Client: My target is a nuclear transport factor 2 family protein from Aliagarivorans.

The target sequence is MIPLIETLEERLRLAMLYSDTTELSELLADDLVFTNHLGQRMDKLQELDFHRERLFLFHNIELEAMQISPIQQAAVVVVTAQISGMFDGEQANGRFGFSRVWVERNGRWQVLVAHSSLITE

The starting minibinder is RREKIKTTLRFIREAARSDGSFDQDKFLRSVEKKFGKEFAAEMADLVRRIRSRFPHISDKAFKFLLALDTIMLVFQE

Structure prediction before any mutation:
Amino acid sequence: MIPLIETLEERLRLAMLYSDTTELSELLADDLVFTNHLGQRMDKLQELDFHRERLFLFHNIELEAMQISPIQQAAVVVVTAQISGMFDGEQANGRFGFSRVWVERNGRWQVLVAHSSLITE
Amino acid sequence: RREKIKTTLRFIREAARSDGSFDQDKFLRSVEKKFGKEFAAEMADLVRRIRSRFPHISDKAFKFLLALDTIMLVFQE
């Protein structure tokens, strides 16, 4: 299971990096709950809209310190992401902690729950 | 809606001082002048929430969070 989840995480990383909304739609559950760094909850459609409008352009997403905990038809991922990109020509860089729950339903693995926060230094 | 976000993101970039720090009063004045007091109050609340949650982050990190949150705020309207 761990290599499968690593492959899913790489698919997600690339989909986010390139704002590939077709691939994101396949990887995100229709009942996704994403909680951001302010505690705001967002659904799948809001995540797709963020990427579809391309108002923030990702340049690099590096995942590190990934911990995968498989639990039957689910897997918990805890991972640190180094993210860089641009908005209105302004360079942006940040380090974020992510927790994700992948679930397998009807032969498909999708992110059901995600939480992010900024890692401060 | 898209243009509102683009203009607001531009105001984030333009509110930088010569030393790279973020001038949030300039940012909020620009928002109020362009989009009125109601939206400026929403952006002021967003600024306060980020500062309260992350009081020790660099202005670079603050601008990153403000940009992300601006995009989502306007799309949720």

Consultant: Every structure and binding outcome here is a computed prediction, not a measurement.

Client: In the binder, R53 on helix 3 rests against target L38, and I71 on helix 4 against target F50 and L55. Should I expect R53Q+I71V to boost binding?

Consultant: No, expect a decline, so the starting sequence remains the working design. Both new residues keep the same partners. Losing a charge or shortening a hydrophobic side chain could be responsible, but the contacts don't settle it.

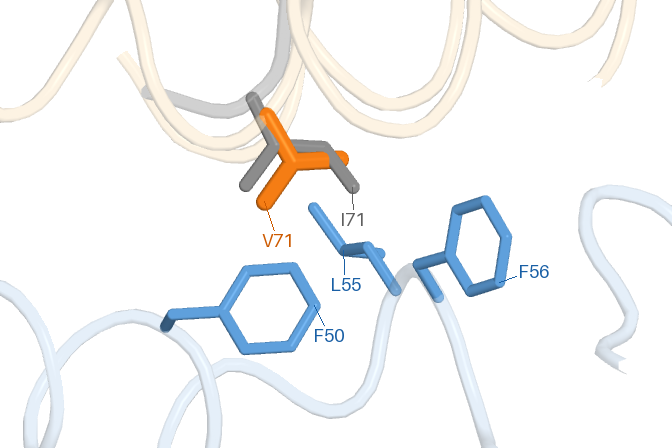
I71V beside target F50, L55 and F56, with the old side chain gray, the new one orange and target residues blue. These views use one predicted model apiece and draw its polar contacts as dashes; the text goes by what most predictions agree on, which may be fewer bonds.

Client: On the binder's helix 4, K63 forms a salt bridge with target E90, and A67 touches target F87. Does K63D+A67I strengthen binding?

Consultant: No, predicted binding gets much weaker, and the mutant has no reliable docked position. Aspartate may repel E90, and isoleucine may crowd F87; either could be enough.

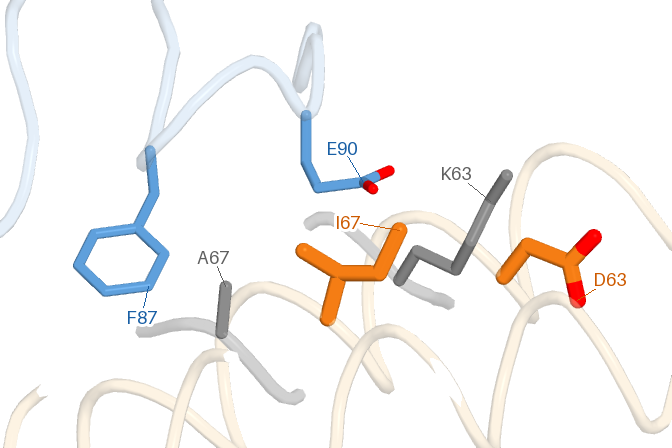
K63D+A67I with target F87 and E90.

Client: Binder R49, on helix 3, only grazes target L38 and Q40. Following R49L, how does the binder compare with the working design?

Consultant: It is predicted to bind comparably, so we keep R49. The leucine settles against target L38, but this extra hydrophobic contact seems to add little.

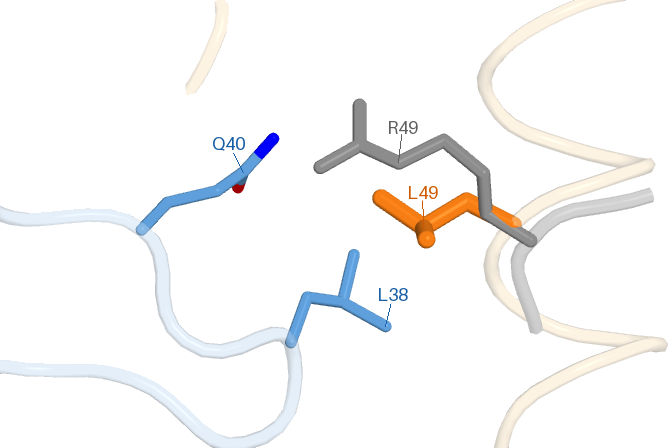
R49L with target L38 and Q40.

Client: Binder R13, on helix 1, makes a salt bridge and a backbone hydrogen bond with target D88 and touches E90. F54, in a binder loop, lies against target H37 and L118. What's the likely effect of R13Q+F54M?

Consultant: Likely a large loss in binding. Q13 touches target F87 and E90 but loses the bonds to D88, while M54 keeps only L118. Binder K63 also loses its salt bridge. Both charge pairing and aromatic packing may matter here.

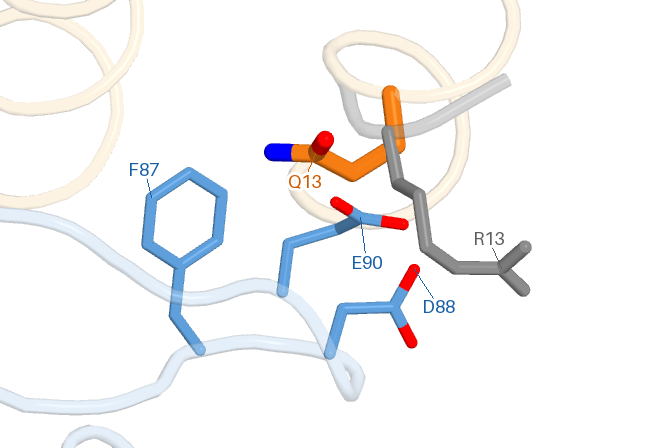
R13Q with target F87, D88 and E90.

Client: M72, on the binder's helix 4, contacts target M42, Q46 and F50. Should I expect M72A to boost binding?

Consultant: Yes, a boost is likely, and this becomes the working design. A72 touches target Q40 and M42. Binder L68 now reaches target H37 and F96, and binder D69 gains a backbone hydrogen bond with target Q40. Removing methionine may let the helix seat more favorably.

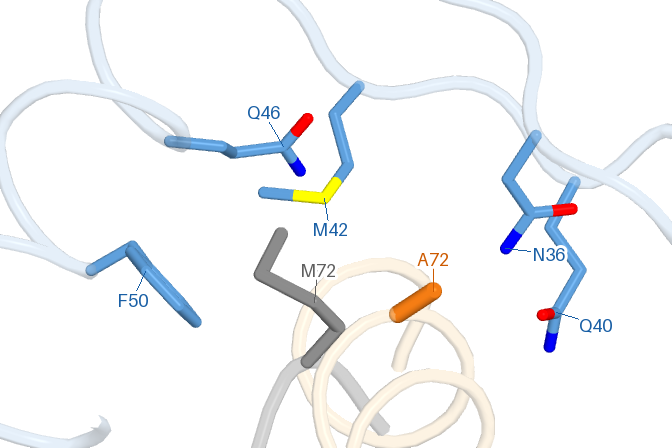
M72A with target N36, Q40, M42, Q46 and F50.

Client: Binder L9, on helix 1, leans on target F87, and K63 pairs with target E90. Does L9A+K63L strengthen binding?

Consultant: No, expect much weaker binding. A9 still touches target F87, and now D88, but L63 finds no lasting partner. Binder L68 also loses target H37 and F96. The missing salt bridge and the smaller side chain at F87 are both plausible causes.

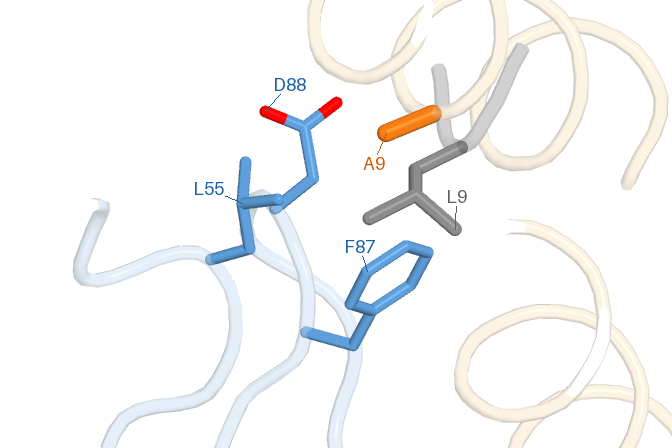
L9A with target L55, F87 and D88.

Client: On the binder's helix 4, A61 has no steady partner, while F75 touches target M42, Q46, D49, F50 and L55, with a backbone hydrogen bond to Q46. Following A61L+F75M, how does the binder compare?

Consultant: It is predicted to bind better, so both mutations join M72A in the working design. L61 reaches target L118, M75 lies against target D49, F50 and E53, and helix 1 gains contact with target L55. The new hydrophobic pairing or the more flexible methionine could explain the gain.

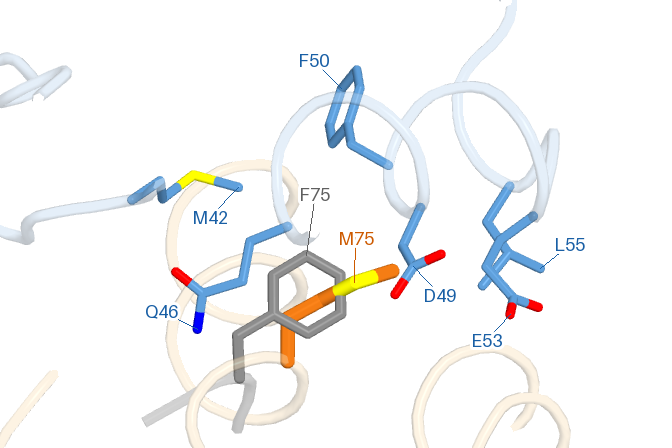
F75M with target M42, Q46, D49, F50, E53 and L55.

Client: Binder L61 now touches target L118. D69, also on helix 4, hydrogen-bonds to target H37, contacts L38 and has that backbone bond with Q40. What's the likely effect of L61V+D69T?

Consultant: Likely no real change in binding, so neither is kept. V61 still reaches L118. T69 loses the hydrogen bond to H37, but binder L65 gains a backbone bond to that residue, which may compensate. A charge at 69 does not appear essential.

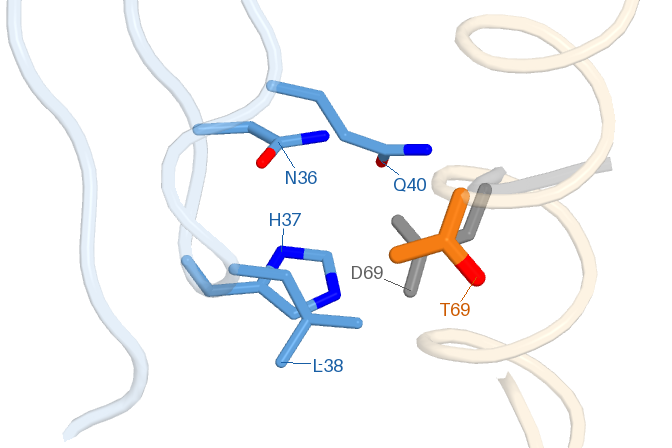
D69T with target N36, H37, L38 and Q40.

Client: Binder M75 sits against target D49, F50 and E53. Should I expect M75L to boost binding?

Consultant: No, expect no change; M75 stays. Leucine keeps D49 and F50 and makes a backbone hydrogen bond with target Q46. Either medium-sized hydrophobic residue seems to suit this spot.

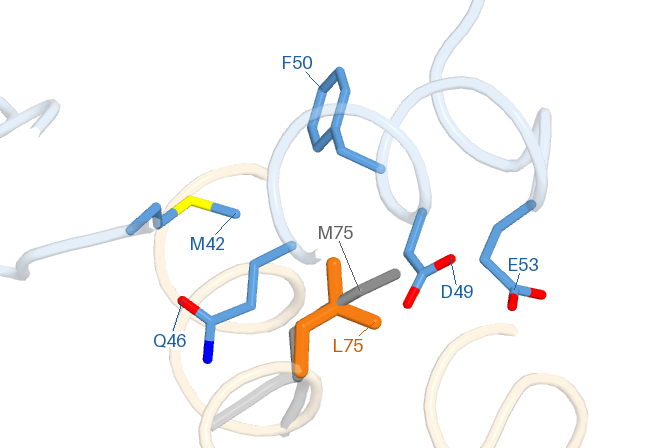
M75L with target M42, Q46, D49, F50 and E53.

Client: R10, on the binder's helix 1, touches target D88, and binder D69 engages target H37, L38 and Q40. Does R10E+D69E strengthen binding?

Consultant: No, predicted binding falls sharply, and no trustworthy arrangement of the complex emerges. E10 would put a negative charge beside D88, and the longer E69 may fit poorly. This mutant cannot separate the two.

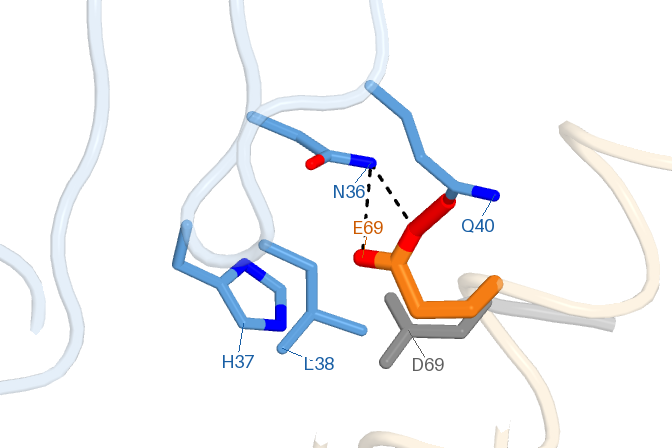
D69E with target N36, H37, L38 and Q40.

Client: Binder A72 just brushes target N36, Q40 and M42. Following A72F, how does the binder compare?

Consultant: Predicted binding is comparable, and we keep alanine. The ring contacts those residues and target F34, while binder R2 and K6 lose target L55, perhaps offsetting the new packing. Since a large residue fits, size alone probably doesn't explain why alanine beats methionine.

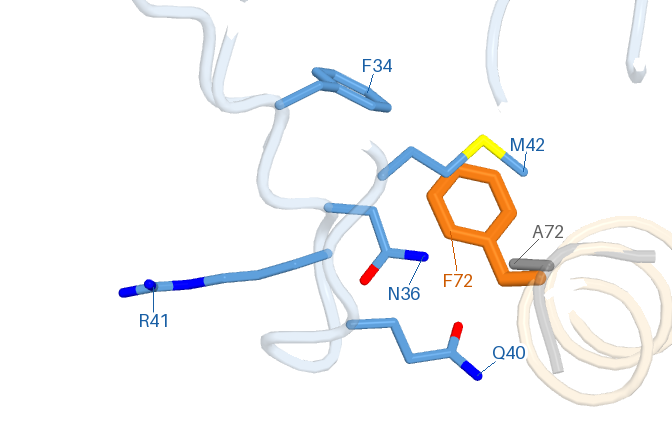
A72F with target F34, N36, Q40, R41 and M42.

Client: Binder F54 spans target H37 and L118, and binder L61 also touches L118. What's the likely effect of F54V+L61V?

Consultant: Likely a large loss in binding. Both valines reach L118, but V54 misses H37, and binder D69 loses its backbone bond with target Q40. L61V is tolerated alongside D69T, so suspicion falls on losing the ring at 54, though shortening both residues may compound the damage.

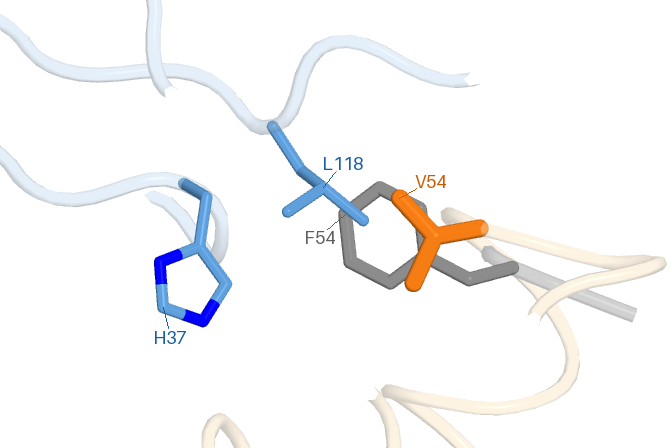
F54V with target H37 and L118.

Client: Binder R53 now hydrogen-bonds to the backbone of target H37, and K63 pairs with target E90. Should I expect R53K+K63R to boost binding?

Consultant: Yes, a boost is likely, and the working design takes both. Each keeps its charge and its interaction. Binder K60 gains a hydrogen bond to the backbone of target Q91, and binder L68 and I71 regain target H37 and L55, respectively, while helix 1 loses some contacts. A subtle repositioning may explain it, but neither mutation can be credited alone.

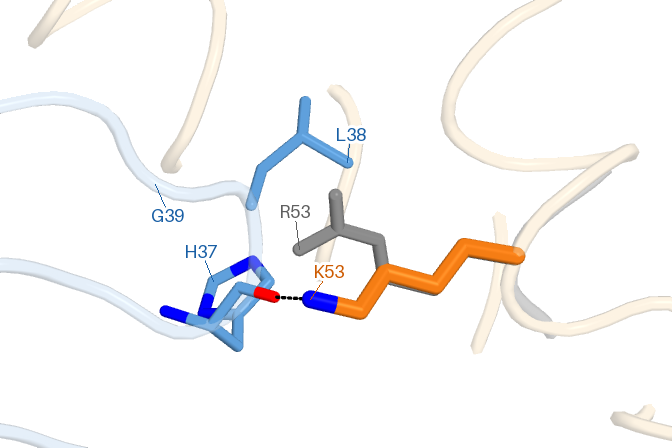
R53K with target H37, L38 and G39.

Client: Binder F54 rests on target H37 and L118, and I71 on target F50 and L55. Does F54D+I71V strengthen binding?

Consultant: No, expect far weaker binding. D54 touches only target T120, and V71 trades L55 for target F56. Binder R10 and R13 also lose contacts around target D88. Aspartate is probably a poor substitute for a ring against leucine, although I71V, present in an earlier decline, may contribute.

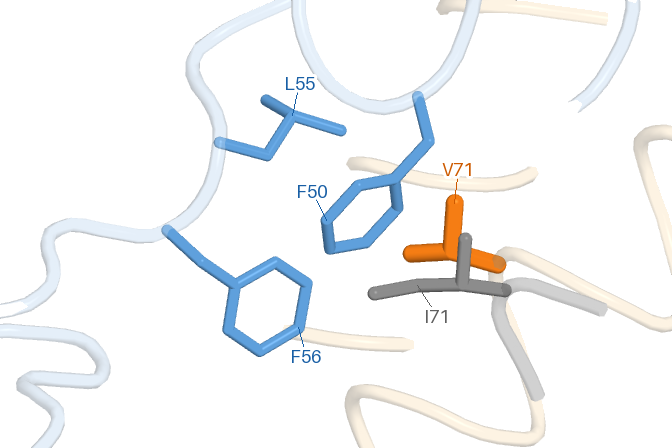
I71V with target F50, L55 and F56.

Client: R2, at the start of the binder's helix 1, forms a salt bridge with target E53. Following R2N, how does the binder compare?

Consultant: It should bind comparably, so R2 stays. Asparagine hydrogen-bonds to E53, which suggests that a neutral polar partner is enough there.

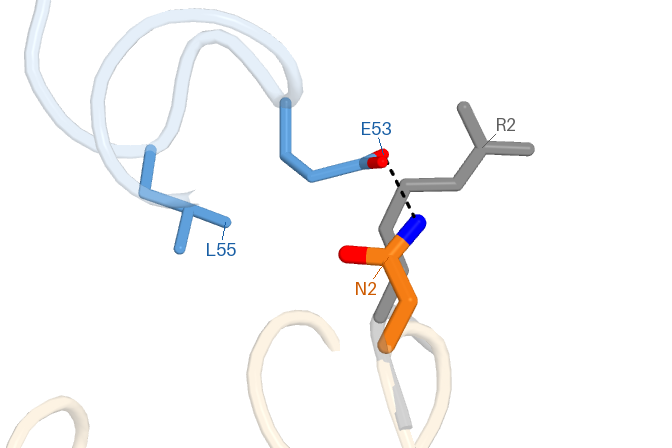
R2N with target E53 and L55.

Client: Binder F54 contacts target H37 and L118, and A67 contacts target F87. What's the likely effect of F54Q+A67T?

Consultant: Likely a large loss in binding. Q54 keeps only L118. T67 still touches F87, but binder L9 and I12 lose it, and binder R10 loses target D88. The larger residue at 67 may push helix 1 away, and the missing ring at 54 is again a suspect.

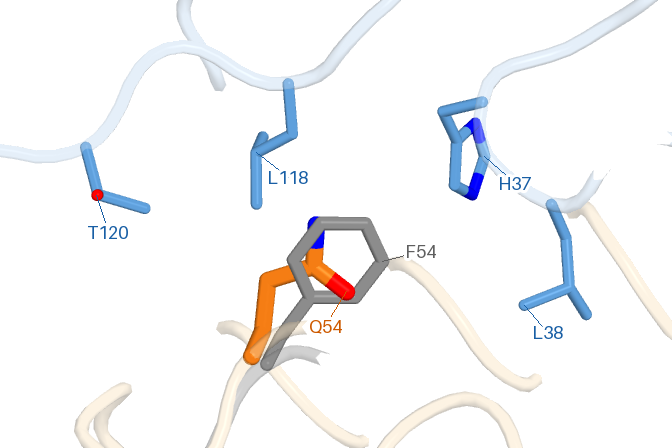
F54Q with target H37, L38, L118 and T120.

Client: Binder R2 pairs with target E53. Binder D69 hydrogen-bonds to target N36 and H37, has a backbone bond with Q40 and touches L38. Should I expect R2N+D69E to boost binding?

Consultant: No, expect a decline. N2 bonds to E53, and E69 still bonds to N36, H37 and Q40, but binder F64 loses target G94 and binder L68 loses target F50. R2N alone makes no predicted difference, so D69E is the likelier cause; its extra length may displace helix 4.

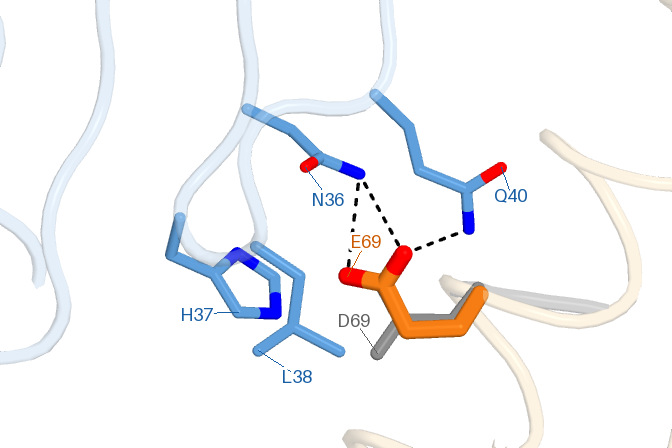
D69E with target N36, H37, L38 and Q40.

Client: Binder R13 has its salt bridge and backbone bond with target D88 and touches E90. I57, in a binder loop, skims target L118 and T120. Does R13M+I57Y strengthen binding?

Consultant: No, predicted binding gets much weaker. Y57 packs against L118 and T120. M13 still touches D88 and E90 but cannot make arginine's polar bonds, and binder L9 and I12 lose target F87. R13 may anchor helix 1, though the tyrosine could also disturb the fit.

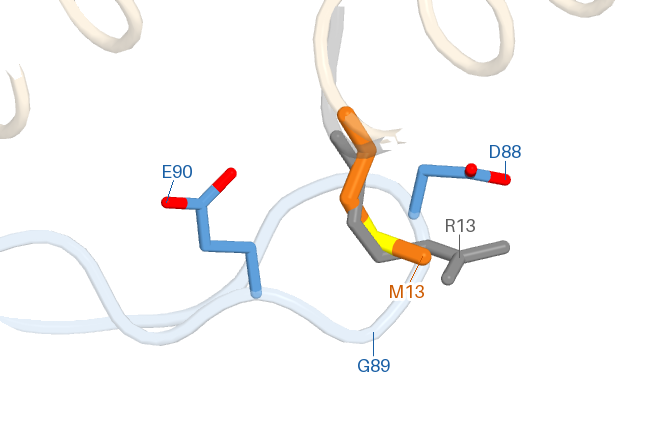
R13M with target D88, G89 and E90.

Client: Which design is best overall?

Consultant: The one carrying R53K+A61L+K63R+M72A+F75M. Its predicted binding is far better than the starting design's, and its interface is modelled with confidence.

Its sequence is RREKIKTTLRFIREAARSDGSFDQDKFLRSVEKKFGKEFAAEMADLVRRIRSKFPHISDKLFRFLLALDTIALVMQE

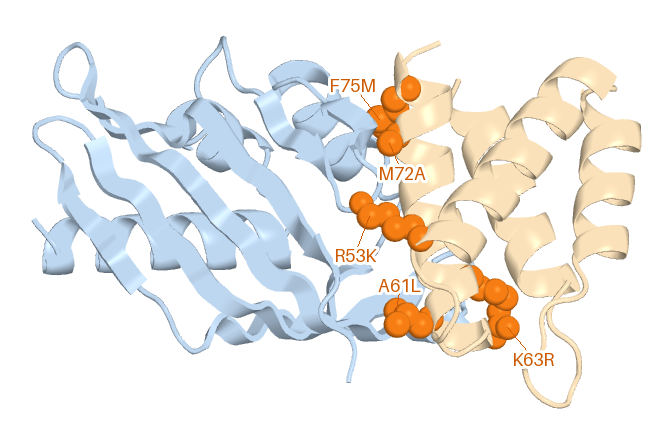
The final complex, with the target pale blue, the binder pale orange and side chains that differ from the start as orange spheres.

Client: What does this target want from a binder?

Consultant: The predictions favor a hydrophobic center along binder helix 4. F64, L65, L68 and I71 cover a target surface that includes H37, F50, L55, F56 and F96, although the first three are never varied. Binder F54 bridges target H37 and L118, with L61 also on L118. Methionine or leucine suits binder position 75, and alanine or phenylalanine suits 72.

They also favor positive residues facing the target's acidic D88 and E90, particularly binder R13 and R63, with R10 and K60 nearby. Next to these, binder L9, I12 and a small A67 enclose target F87. Binder position 69 seems to need a short polar residue, aspartate or threonine, near target H37 and Q40. Binder positions 2 and 49 look more forgiving.

The predictions argue against replacing binder F54, removing or reversing the positive charges at 10, 13 and 63, enlarging A67, shortening L9 or I71, and lengthening D69 to glutamate. These warnings come from paired mutations, so each residue's share remains an inference.